Antibody Fv variants against MecI

Target, the methicillin resistance regulatory protein MecI from Bacteroidota: MYLCAINISCMEKLTAKEEEVLGLFWKKGPLYVREIVELYEDPKPHFNTISTIVRALEEKGYVGHTPKGKSYQYYAIVAEEDMGKKSLSSIVGRYFKNSYLRVVSSLVEDGNIPVEDLRKLLDEVEKSHNNKTD

Starting Fv (each chain numbered sequentially, with H: for heavy, L: for light and no prefix for target residues): VH: QITLKESGPTLVKPTQTLTLTCSFSGFSLETDEVDVGWIRQPPGKALEWLALIMFTGFKRHTTSLKTRLTISKDTSKNQVVLTMTNMDPVDTATYYCARDGELGSEDSIVFDIWGQGTTVTVSS VL: ELVLTQPPSVSAAPGQKVTISCSGSSSDFAQLDVSWYQQLPGTAPKLLIYDNDERASGIPDRFSGSKSGTSATLGITGLQTGDEADYYCGTTDGNGTAVVFGGGTELTVL

Here is the predicted structure of the unmutated complex.
């Protein structure tokens, strides 16, 4: 039994279609299934196809709903930023032996992060910690 | 008692724009979560759905007429308005507004209350 | 595009039973819910049946609906002369946003 009720990093993984639909809630805010169907290009997905995906997202804890007449207005519970953190943690675990420093090292080595920018960042972090203690 | 009533001109010349208003009593577009649709019926012919506006403001129009139709609502007046441009004699019909209320499932449109209809003749 | 086909007319004697069929042109129709509307002469349509077989409020139980994959049926028993009307089936498309009506059926009570 998993203790995932309070931590996004423990939540069930999403399919590609589930991630796609979740992204629509972040972009557009609360939506009805009819409205989600209309956001797709032709040929549009069937209502039941989208409804199944949205209910799966709800069952996994990523979206909630508010009853509105005979319809349900769905909304994202999980913020886009939190999903980004989960994805990064997964990559670090899979490819970098759970070492965020390995990620930073790789980015510096490839030229994606200049050493000067790292030094500046470290200086800013040290200033922030000193100001809190002051 | 819930009622819907269509109003507007009964005679329109070809090329003119038709504006029809549906007025409501017994429910509120502001607080009740209902959709409103427009349907027409040429003399002696079948019903033809034209447009729908959802309580959220989302709109749909029949594909064949979507460039000619505009649907809107004014919740403060408890009214829904249909505008149809470039009228032609073939558009002569009785025009109905109807409510899609609480009956049916989320993915169904069920017109449970209809207006009495207004007959529009398009003639030069 | 979905087309609903109804017989142009049906007739039966008072007290008898009649059925009116509604056939969809697309296999998707099997998954769609049907409503039935009655239009008495010179009046607006009135909802009879929704969700294939649910009667609207105030509709007597001699009106019934059913649906089997390829078609829907409105049944009327104990026919009365006041049942002379046009009857339309209607459905919502698979996107849940557009409505399609059948061509209508004229019921004559002889």
């Amino acid at each position: 039994m998993y203790l995932c009720a309070i931590n996004i990093s423990c939540m069930e993984k999403l399919t590609a279609k589930e991630e796609e639909v979740l992204g629509l809630f972040w972009k557009k805010g609360p939506l009805y299934v009819r409205e989600i169907v209309e956001l797709y290009e032709d040929p549009k997905p069937h209502f039941n196809t989208i409804s199944t995906i949205v209910r799966a997202l709800e069952e996994k804890g990523y979206v909630g709903h508010t009853p509105k007449g005979k319809s349900y207005q769905y909304y994202a519970i999980v913020a886009e930023e939190d999903m980004g953190k989960k994805s990064l943690s997964s990559i670090v675990g899979r490819y970098f032996k759970n070492s965020y420093l390995r990620v930073v090292s790789s980015l510096v080595e490839d030229g994606n992060i200049p050493v000067e920018d790292l030094r500046k960042l470290l200086d800013e972090v040290e200033k922030s910690h000193n100001n809190k203690t002051d | 008692q819930i009622t819907l009533k269509e109003s507007g001109p009964t005679l329109v010349k070809p090329t003119q724009t038709l504006t029809l208003t549906c007025s409501f009593s017994g429910f509120s577009l502001e607080t009740d979560e209902v959709d409103v649709g427009w349907i027409r019926q040429p003399p002696g012919k079948a019903l033809e759905w034209l447009a729908l506006i959802m309580f959220t403001g989302f709109k749909r129009h029949t594909t064949s007429l979507k460039t000619r139709l505009t649907i809107s609502k004014d919740t403060s007046k408890n009214q829904v308005v249909l505008t149809m441009t470039n009228m032609d004699p073939v558009d002569t019909a009785t025009y109905y507004c109807a409510r899609d209320g609480e009956l049916g499932s989320e993915d169904s449109i069920v017109f449970d209350i209809w207006g009495q209809g207004t007959t529009v003749t398009v003639s030069s | 595009e979905l087309v609903l086909t109804q017989p142009p007319s049906v007739s039966a004697a008072p007290g008898q039973k009649v059925t009116i069929s509604c056939s969809g042109s697309s296999s998707d129709f099997a998954q769609l819910d049907v409503s039935w509307y009655q239009q008495l002469p010179g009046t607006a349509p009135k909802l009879l049946i929704y969700d294939n077989d649910e009667r609207a409020s105030g509709i007597p139980d001699r009106f019934s609906g059913s649906k089997s994959g390829t078609s829907a049926t409105l049944g009327i028993t104990g026919l009365q002369t006041g049942d002379e009307a046009d009857y339309y089936c209607g459905t919502t498309d698979g996107n849940g946003t557009a409505v399609v009506f059948g061509g209508g059926t004229e019921l004559t009570v002889l």

Every structure and outcome here is a model's prediction, and none is an experimental result.

1. Introduced into the binder, L:N95T improves predicted affinity. The asparagine in CDR-L3 rests against V37, while threonine reaches both V37 and K44. Its methyl group probably suits the valine and the aliphatic stretch of the lysine. This mutant becomes the best design so far.

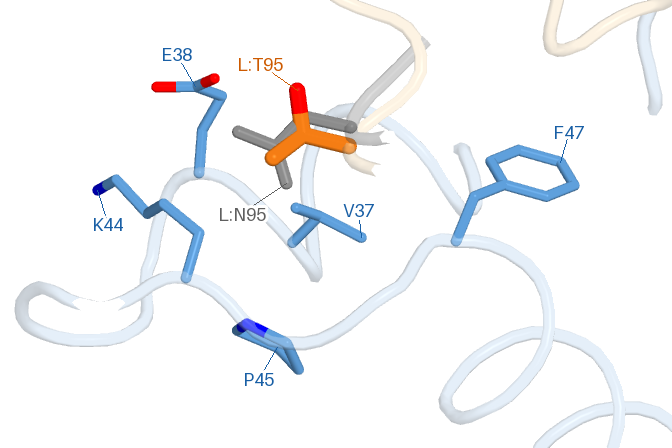
L:N95T near V37 and K44, with the old side chain gray, the new one orange and target residues blue. Here and below, any dashes link polar atoms that lie close in one sampled model; only those that persist from model to model count as bonds in the text.

2. Following H:S105R + L:Q31D, the complex shows essentially unchanged predicted binding. Serine and arginine at H:105 both only graze K70, and neither residue at L:31 holds a steady target contact. The new charges appear too peripheral to matter, and neither is kept.

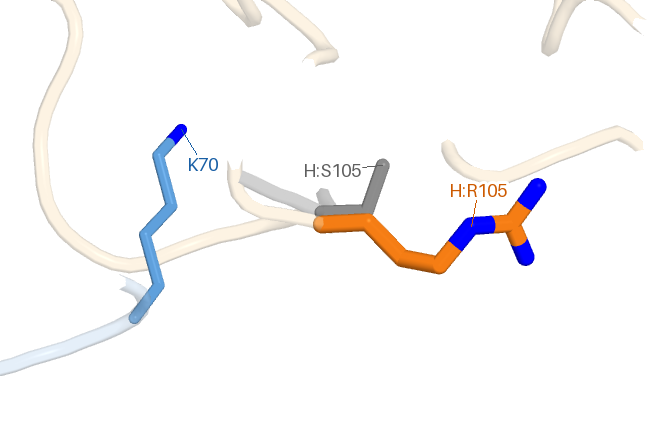
H:S105R beside K70.

3. With H:L52D, the binder is expected to bind less tightly. The CDR-H2 leucine brushes R34, but aspartate forms no lasting contact despite its complementary charge. Nearby, H:R60 loses its salt bridge to E38 and sits close to the like-charged R34, while L:T95 leaves V37. The added charge may disturb the arrangement of its neighbours. The edit is dropped.

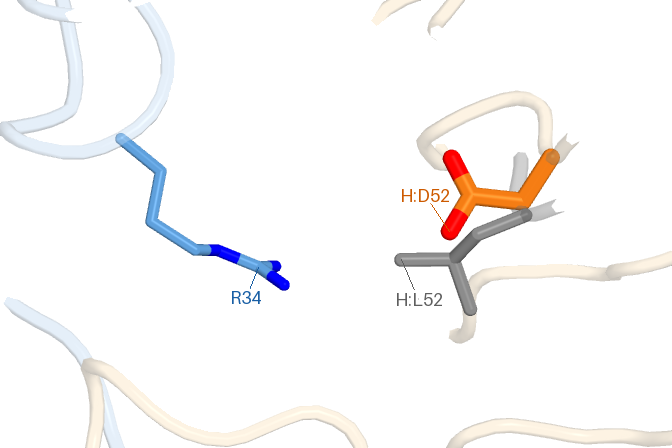
H:L52D beside R34.

4. The predicted effect of H:F55L + H:R60E on binding is neutral. Leucine preserves the phenylalanine's packing against Y32. Glutamate replaces the salt bridge to E38 with a close approach of negative charges, so the contacts do not explain the absence of a penalty. The pair is not retained.

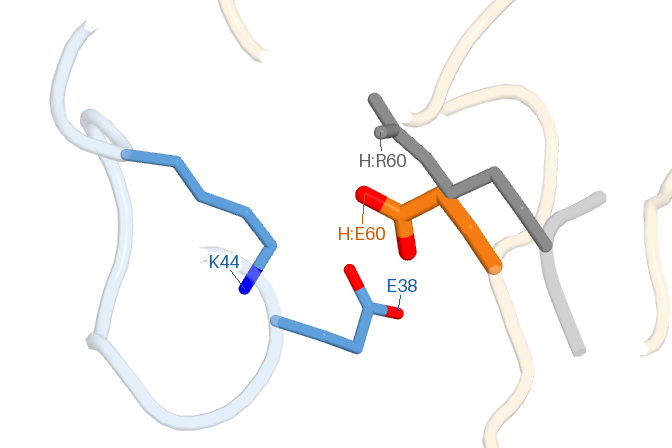
H:R60E with E38 and K44.

5. Introduced together, H:E106Y + L:G94V compromise predicted affinity. Beforehand, H:E106 in CDR-H3 lies against F47 and S71, and L:G94 in CDR-L3 shares a backbone hydrogen bond with F47. The mutant cannot be placed reliably on the target, so its contacts are unknown and neither edit can be singled out. Both are dropped.

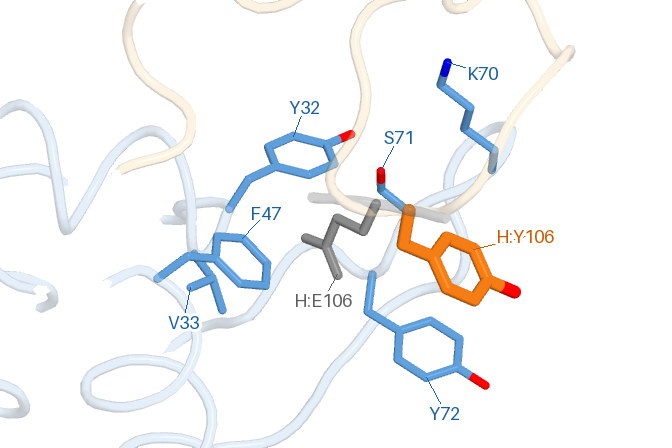
H:E106Y among Y32, F47, S71 and Y72.

6. Following H:T56W, the complex shows improved binding in the model. Threonine at this CDR-H2 position touches Y32 and E35. Tryptophan retains the Y32 contact and a hydrogen bond to E35, and its broad ring plausibly covers the tyrosine better. Elsewhere, H:E106 gains hydrogen bonds with R34 and the Y72 backbone, although H:D35 loses its salt bridge to R34. The edit is carried forward.

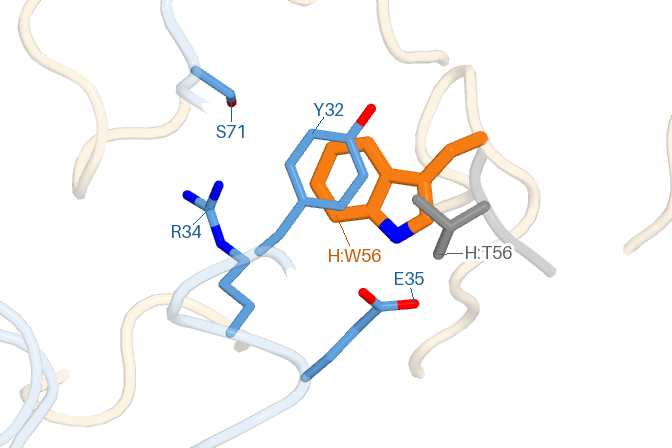
H:T56W with Y32, R34, E35 and S71.

7. With H:I109L, the binder is predicted to bind much as before. Both isomers sit in CDR-H3 at the fringe of R34 and K70, where moving a methyl branch probably changes little. Isoleucine stays.

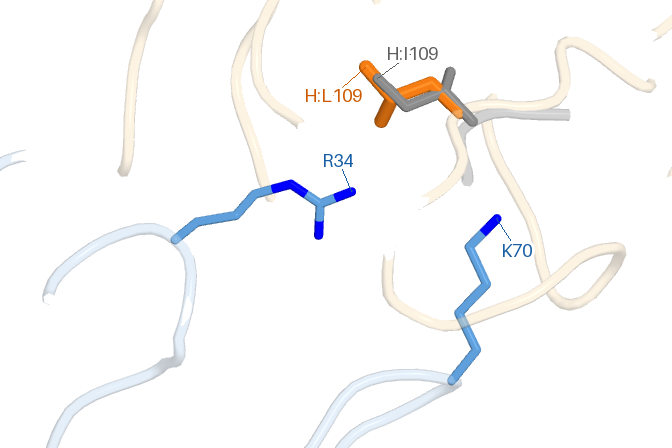
H:I109L near R34 and K70.

8. The computed effect of H:D107N on binding is neutral. Asparagine lies against F47 as aspartate does and adds a hydrogen bond to N48. That bond may do little more than replace one to water. The edit is not kept.

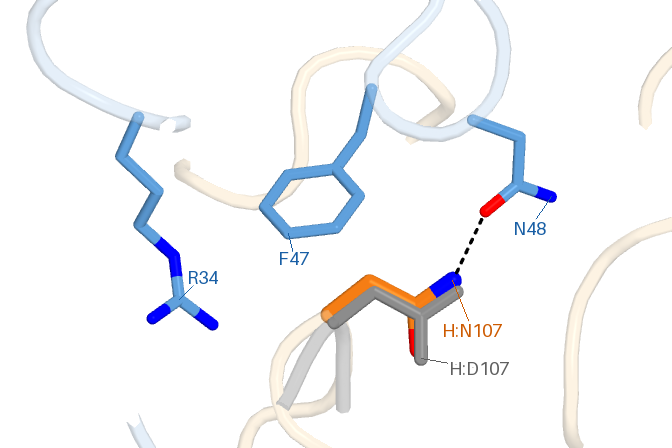
H:D107N with R34, F47 and N48.

9. Introduced together, H:F58M + L:G94R raise predicted affinity. In CDR-H2, methionine keeps the phenylalanine's contacts with the helical residues E35 and E38 but gives up R34, which now meets H:W56 and regains its salt bridge with H:D35. H:W56 loses its hydrogen bond to E35. Arginine preserves the backbone bond to F47, while adding packing against H46 and a hydrogen bond to the K44 backbone. Either edit could contribute, and the pair enters the best design so far.

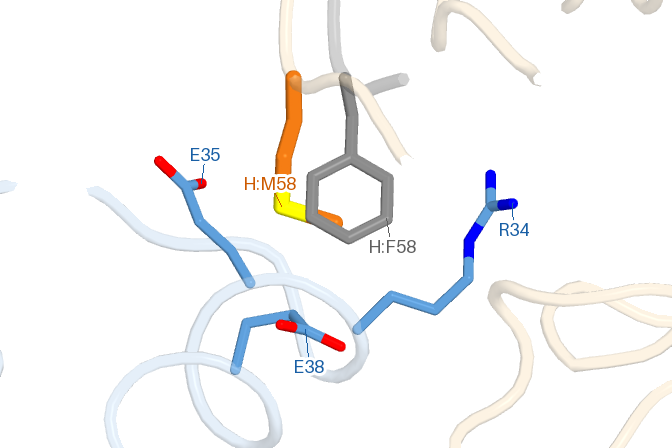
H:F58M with R34, E35 and E38.

10. Following H:R60E + H:G101K, the complex shows severely impaired predicted binding. The edits remove the arginine paired with E38 and put a lysine where a CDR-H3 glycine skims K70. No dependable pose emerges. Crowding or repulsion near K70 is plausible, since H:R60E is tolerated in mutant 4, but the background differs and H:G101K is not tested alone. Both are discarded.

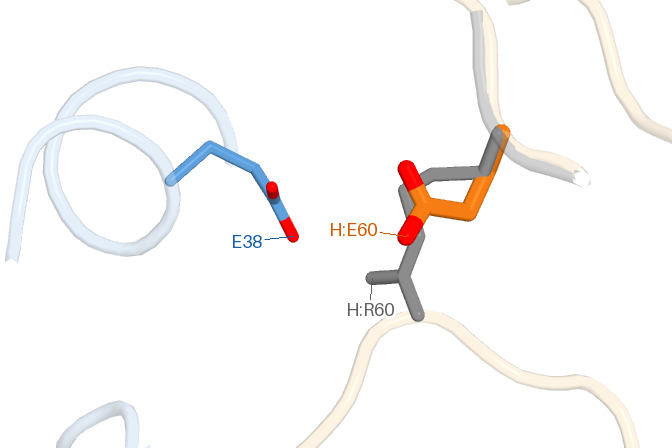
H:R60E beside E38, with the mutant laid onto the earlier design's pose.

11. With H:M58F, the binder is expected to hold the target less tightly. The restored phenylalanine touches E38 but misses E35, and the H:D35 salt bridge and the contact of H:F55 with S71 disappear. Because L:R94 is still present, this reversion shows that methionine itself helps here, perhaps by flexing to fit the helix. Methionine stays.

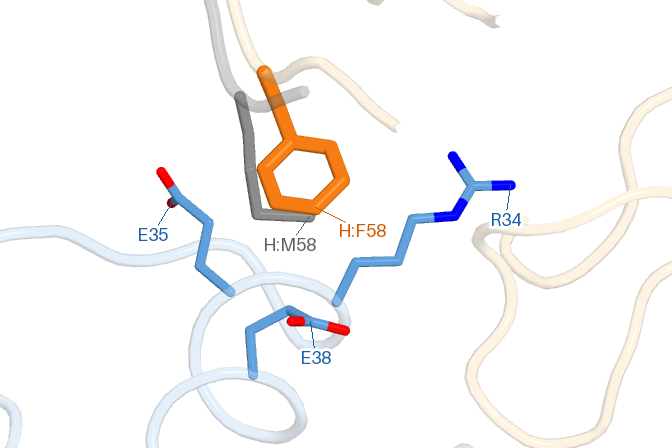
H:M58F with R34, E35 and E38.

12. The predicted effect of H:W56T + H:L103I on binding is strongly detrimental. Threonine keeps Y32 and E35 but no longer reaches R34, and neighbouring H:F55 loses K68 and S71. Isoleucine preserves the backbone hydrogen bond from H:103 to K70. Together with mutant 6, this points toward the missing tryptophan, though a cost from H:L103I cannot be excluded. Neither edit is kept.

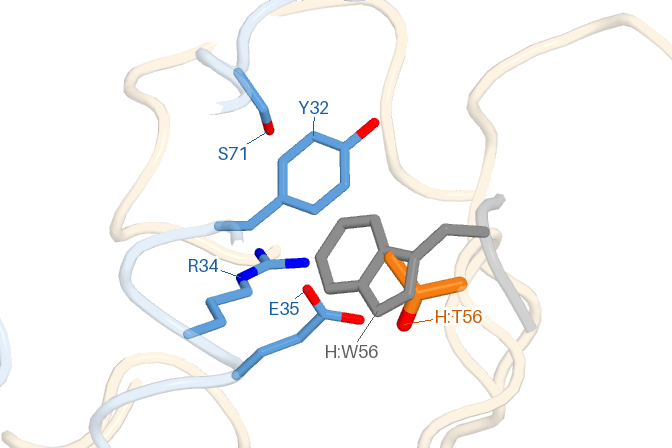
H:W56T with Y32, R34, E35 and S71.

13. Introduced alone, H:W56D sharply lowers predicted affinity. Aspartate still touches Y32 and forms a salt bridge with R34, but it sits close to the negative E35, and H:D35 loses its own bridge to R34. A small acid seems a poor substitute for a ring spanning this patch of mixed charge. Tryptophan stays.

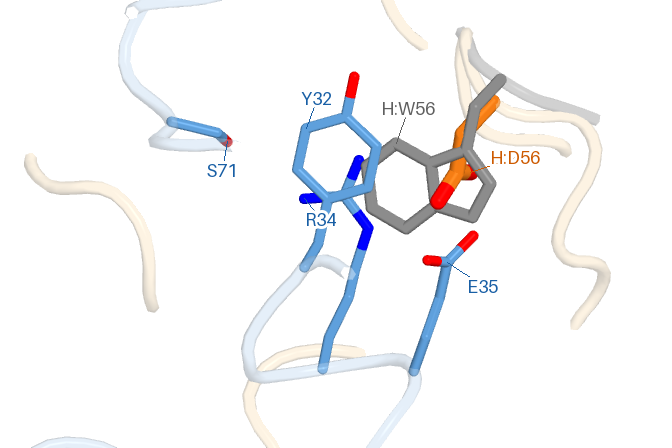
H:W56D with Y32, R34, E35 and S71.

14. Following H:M58Y, the complex shows weaker modelled binding. Like phenylalanine, tyrosine retains E38, loses E35 and costs H:R60 its packing against E38. The agreement suggests that a rigid ring fits here less well than a flexible chain. The edit is dropped.

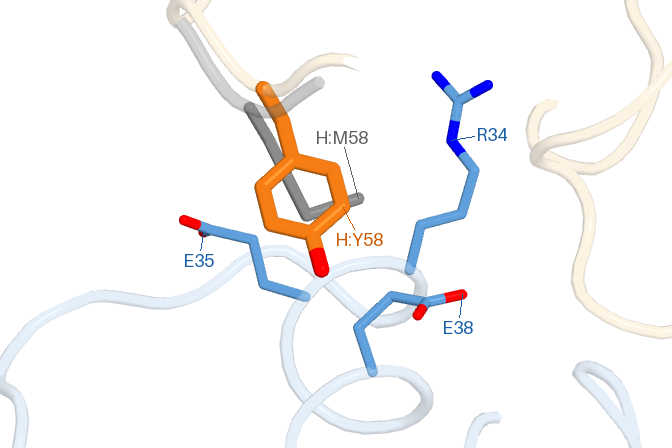
H:M58Y with R34, E35 and E38.

15. With H:D35F + H:D107V, the binder is predicted to bind about as well as before. In CDR-H1, phenylalanine trades the salt bridge with R34 for packing against it. Valine keeps the F47 contact and gains a hydrogen bond from its backbone to R34, while some contacts with E35 and E38 lapse elsewhere. Gains and losses may cancel, and the pair is not adopted.

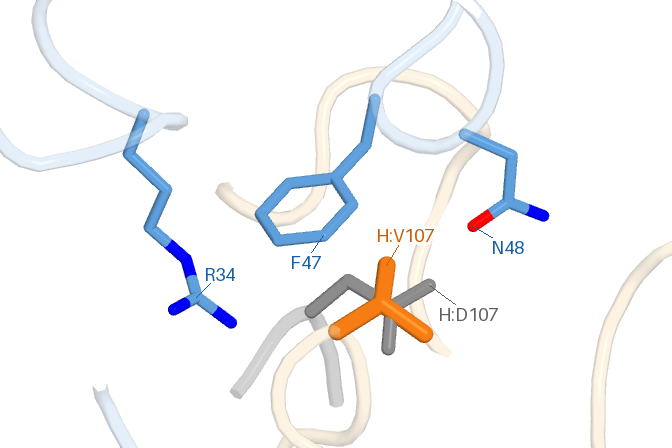
H:D107V with R34, F47 and N48.

16. The computed effect of L:R94D + L:T95L on binding is detrimental. Aspartate keeps the H46 packing and the backbone bond to F47, but hydrogen-bonds to H46 in place of the K44 backbone. Leucine retains K44 and loses V37. Either change could loosen the hold of CDR-L3, and both are dropped.

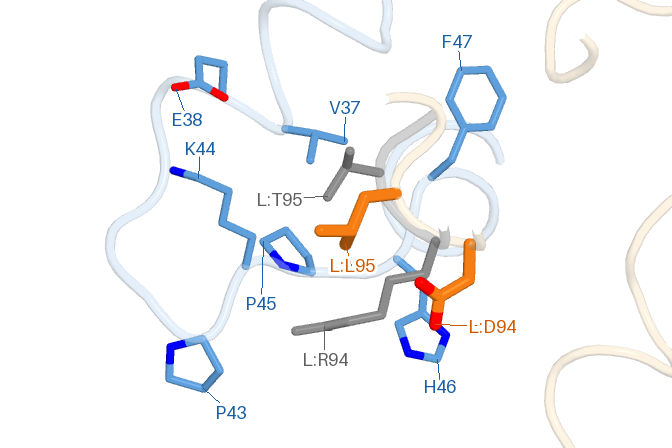
L:R94D + L:T95L with V37, K44, H46 and F47.

17. Introduced into the binder, H:F55N reduces predicted affinity. Phenylalanine lies across Y32, K68 and S71, whereas asparagine offers only a hydrogen bond to the K68 backbone. Since leucine is tolerated in mutant 4, the likely need is nonpolar bulk, whether aromatic or not. Phenylalanine stays.

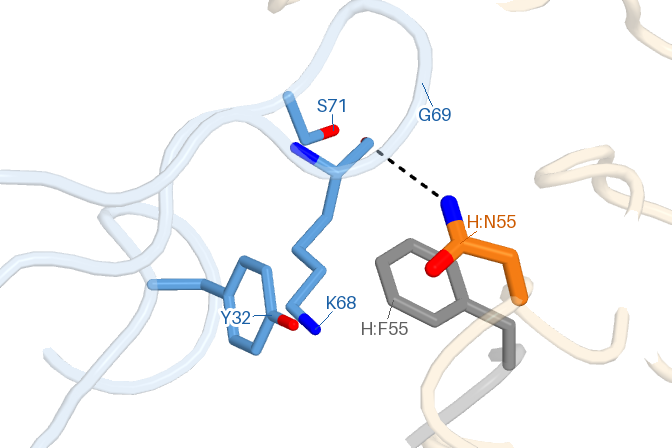
H:F55N with Y32, K68, G69 and S71.

The best design overall is mutant 9, which carries H:T56W + H:F58M + L:G94R + L:N95T: VH: QITLKESGPTLVKPTQTLTLTCSFSGFSLETDEVDVGWIRQPPGKALEWLALIMFWGMKRHTTSLKTRLTISKDTSKNQVVLTMTNMDPVDTATYYCARDGELGSEDSIVFDIWGQGTTVTVSS VL: ELVLTQPPSVSAAPGQKVTISCSGSSSDFAQLDVSWYQQLPGTAPKLLIYDNDERASGIPDRFSGSKSGTSATLGITGLQTGDEADYYCGTTDRTGTAVVFGGGTELTVL

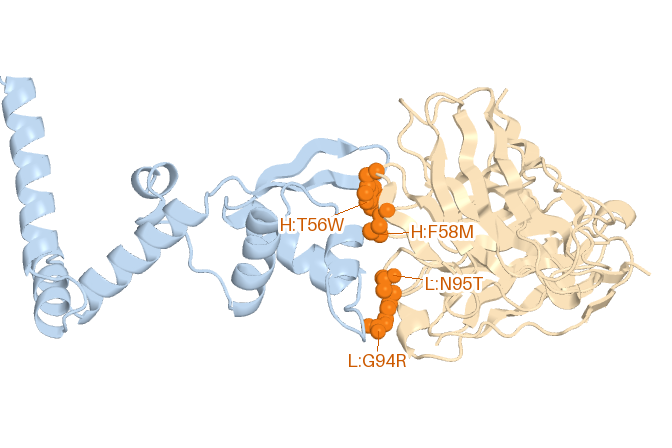
The final complex, with the target pale blue, the binder pale orange and side chains that differ from the start as orange spheres.

This design is predicted to bind far better than the start, with moderate confidence in its modelled interface. The predictions most clearly favor a CDR-H2 that covers Y32 and the helix bearing R34, E35 and E38. That means a sizeable nonpolar residue at H:55, tryptophan at H:56 and flexible methionine at H:58. In CDR-L3 they favor threonine at L:95, against V37 and K44. Arginine at L:94 reaches K44 and H46, though its separate benefit is not established.

CDR-H3 holds K70 through a salt bridge from H:D100 and backbone bonds from H:L103 and H:S108, and meets F47 through H:E106 and H:D107. The edits tried at H:105, H:107 and H:109 make little predicted difference, and the salt bridges from H:D35 and H:R60 can each be lost without a net penalty in some backgrounds.

The predictions disfavor aspartate at H:52, small polar residues at H:55 or H:56, and phenylalanine or tyrosine at H:58. They also argue against H:E106Y + L:G94V, H:R60E + H:G101K and L:R94D + L:T95L, each judged only as a pair. On this surface, they favor keeping well-fitted packing over trading it for a new hydrogen bond or charge pair.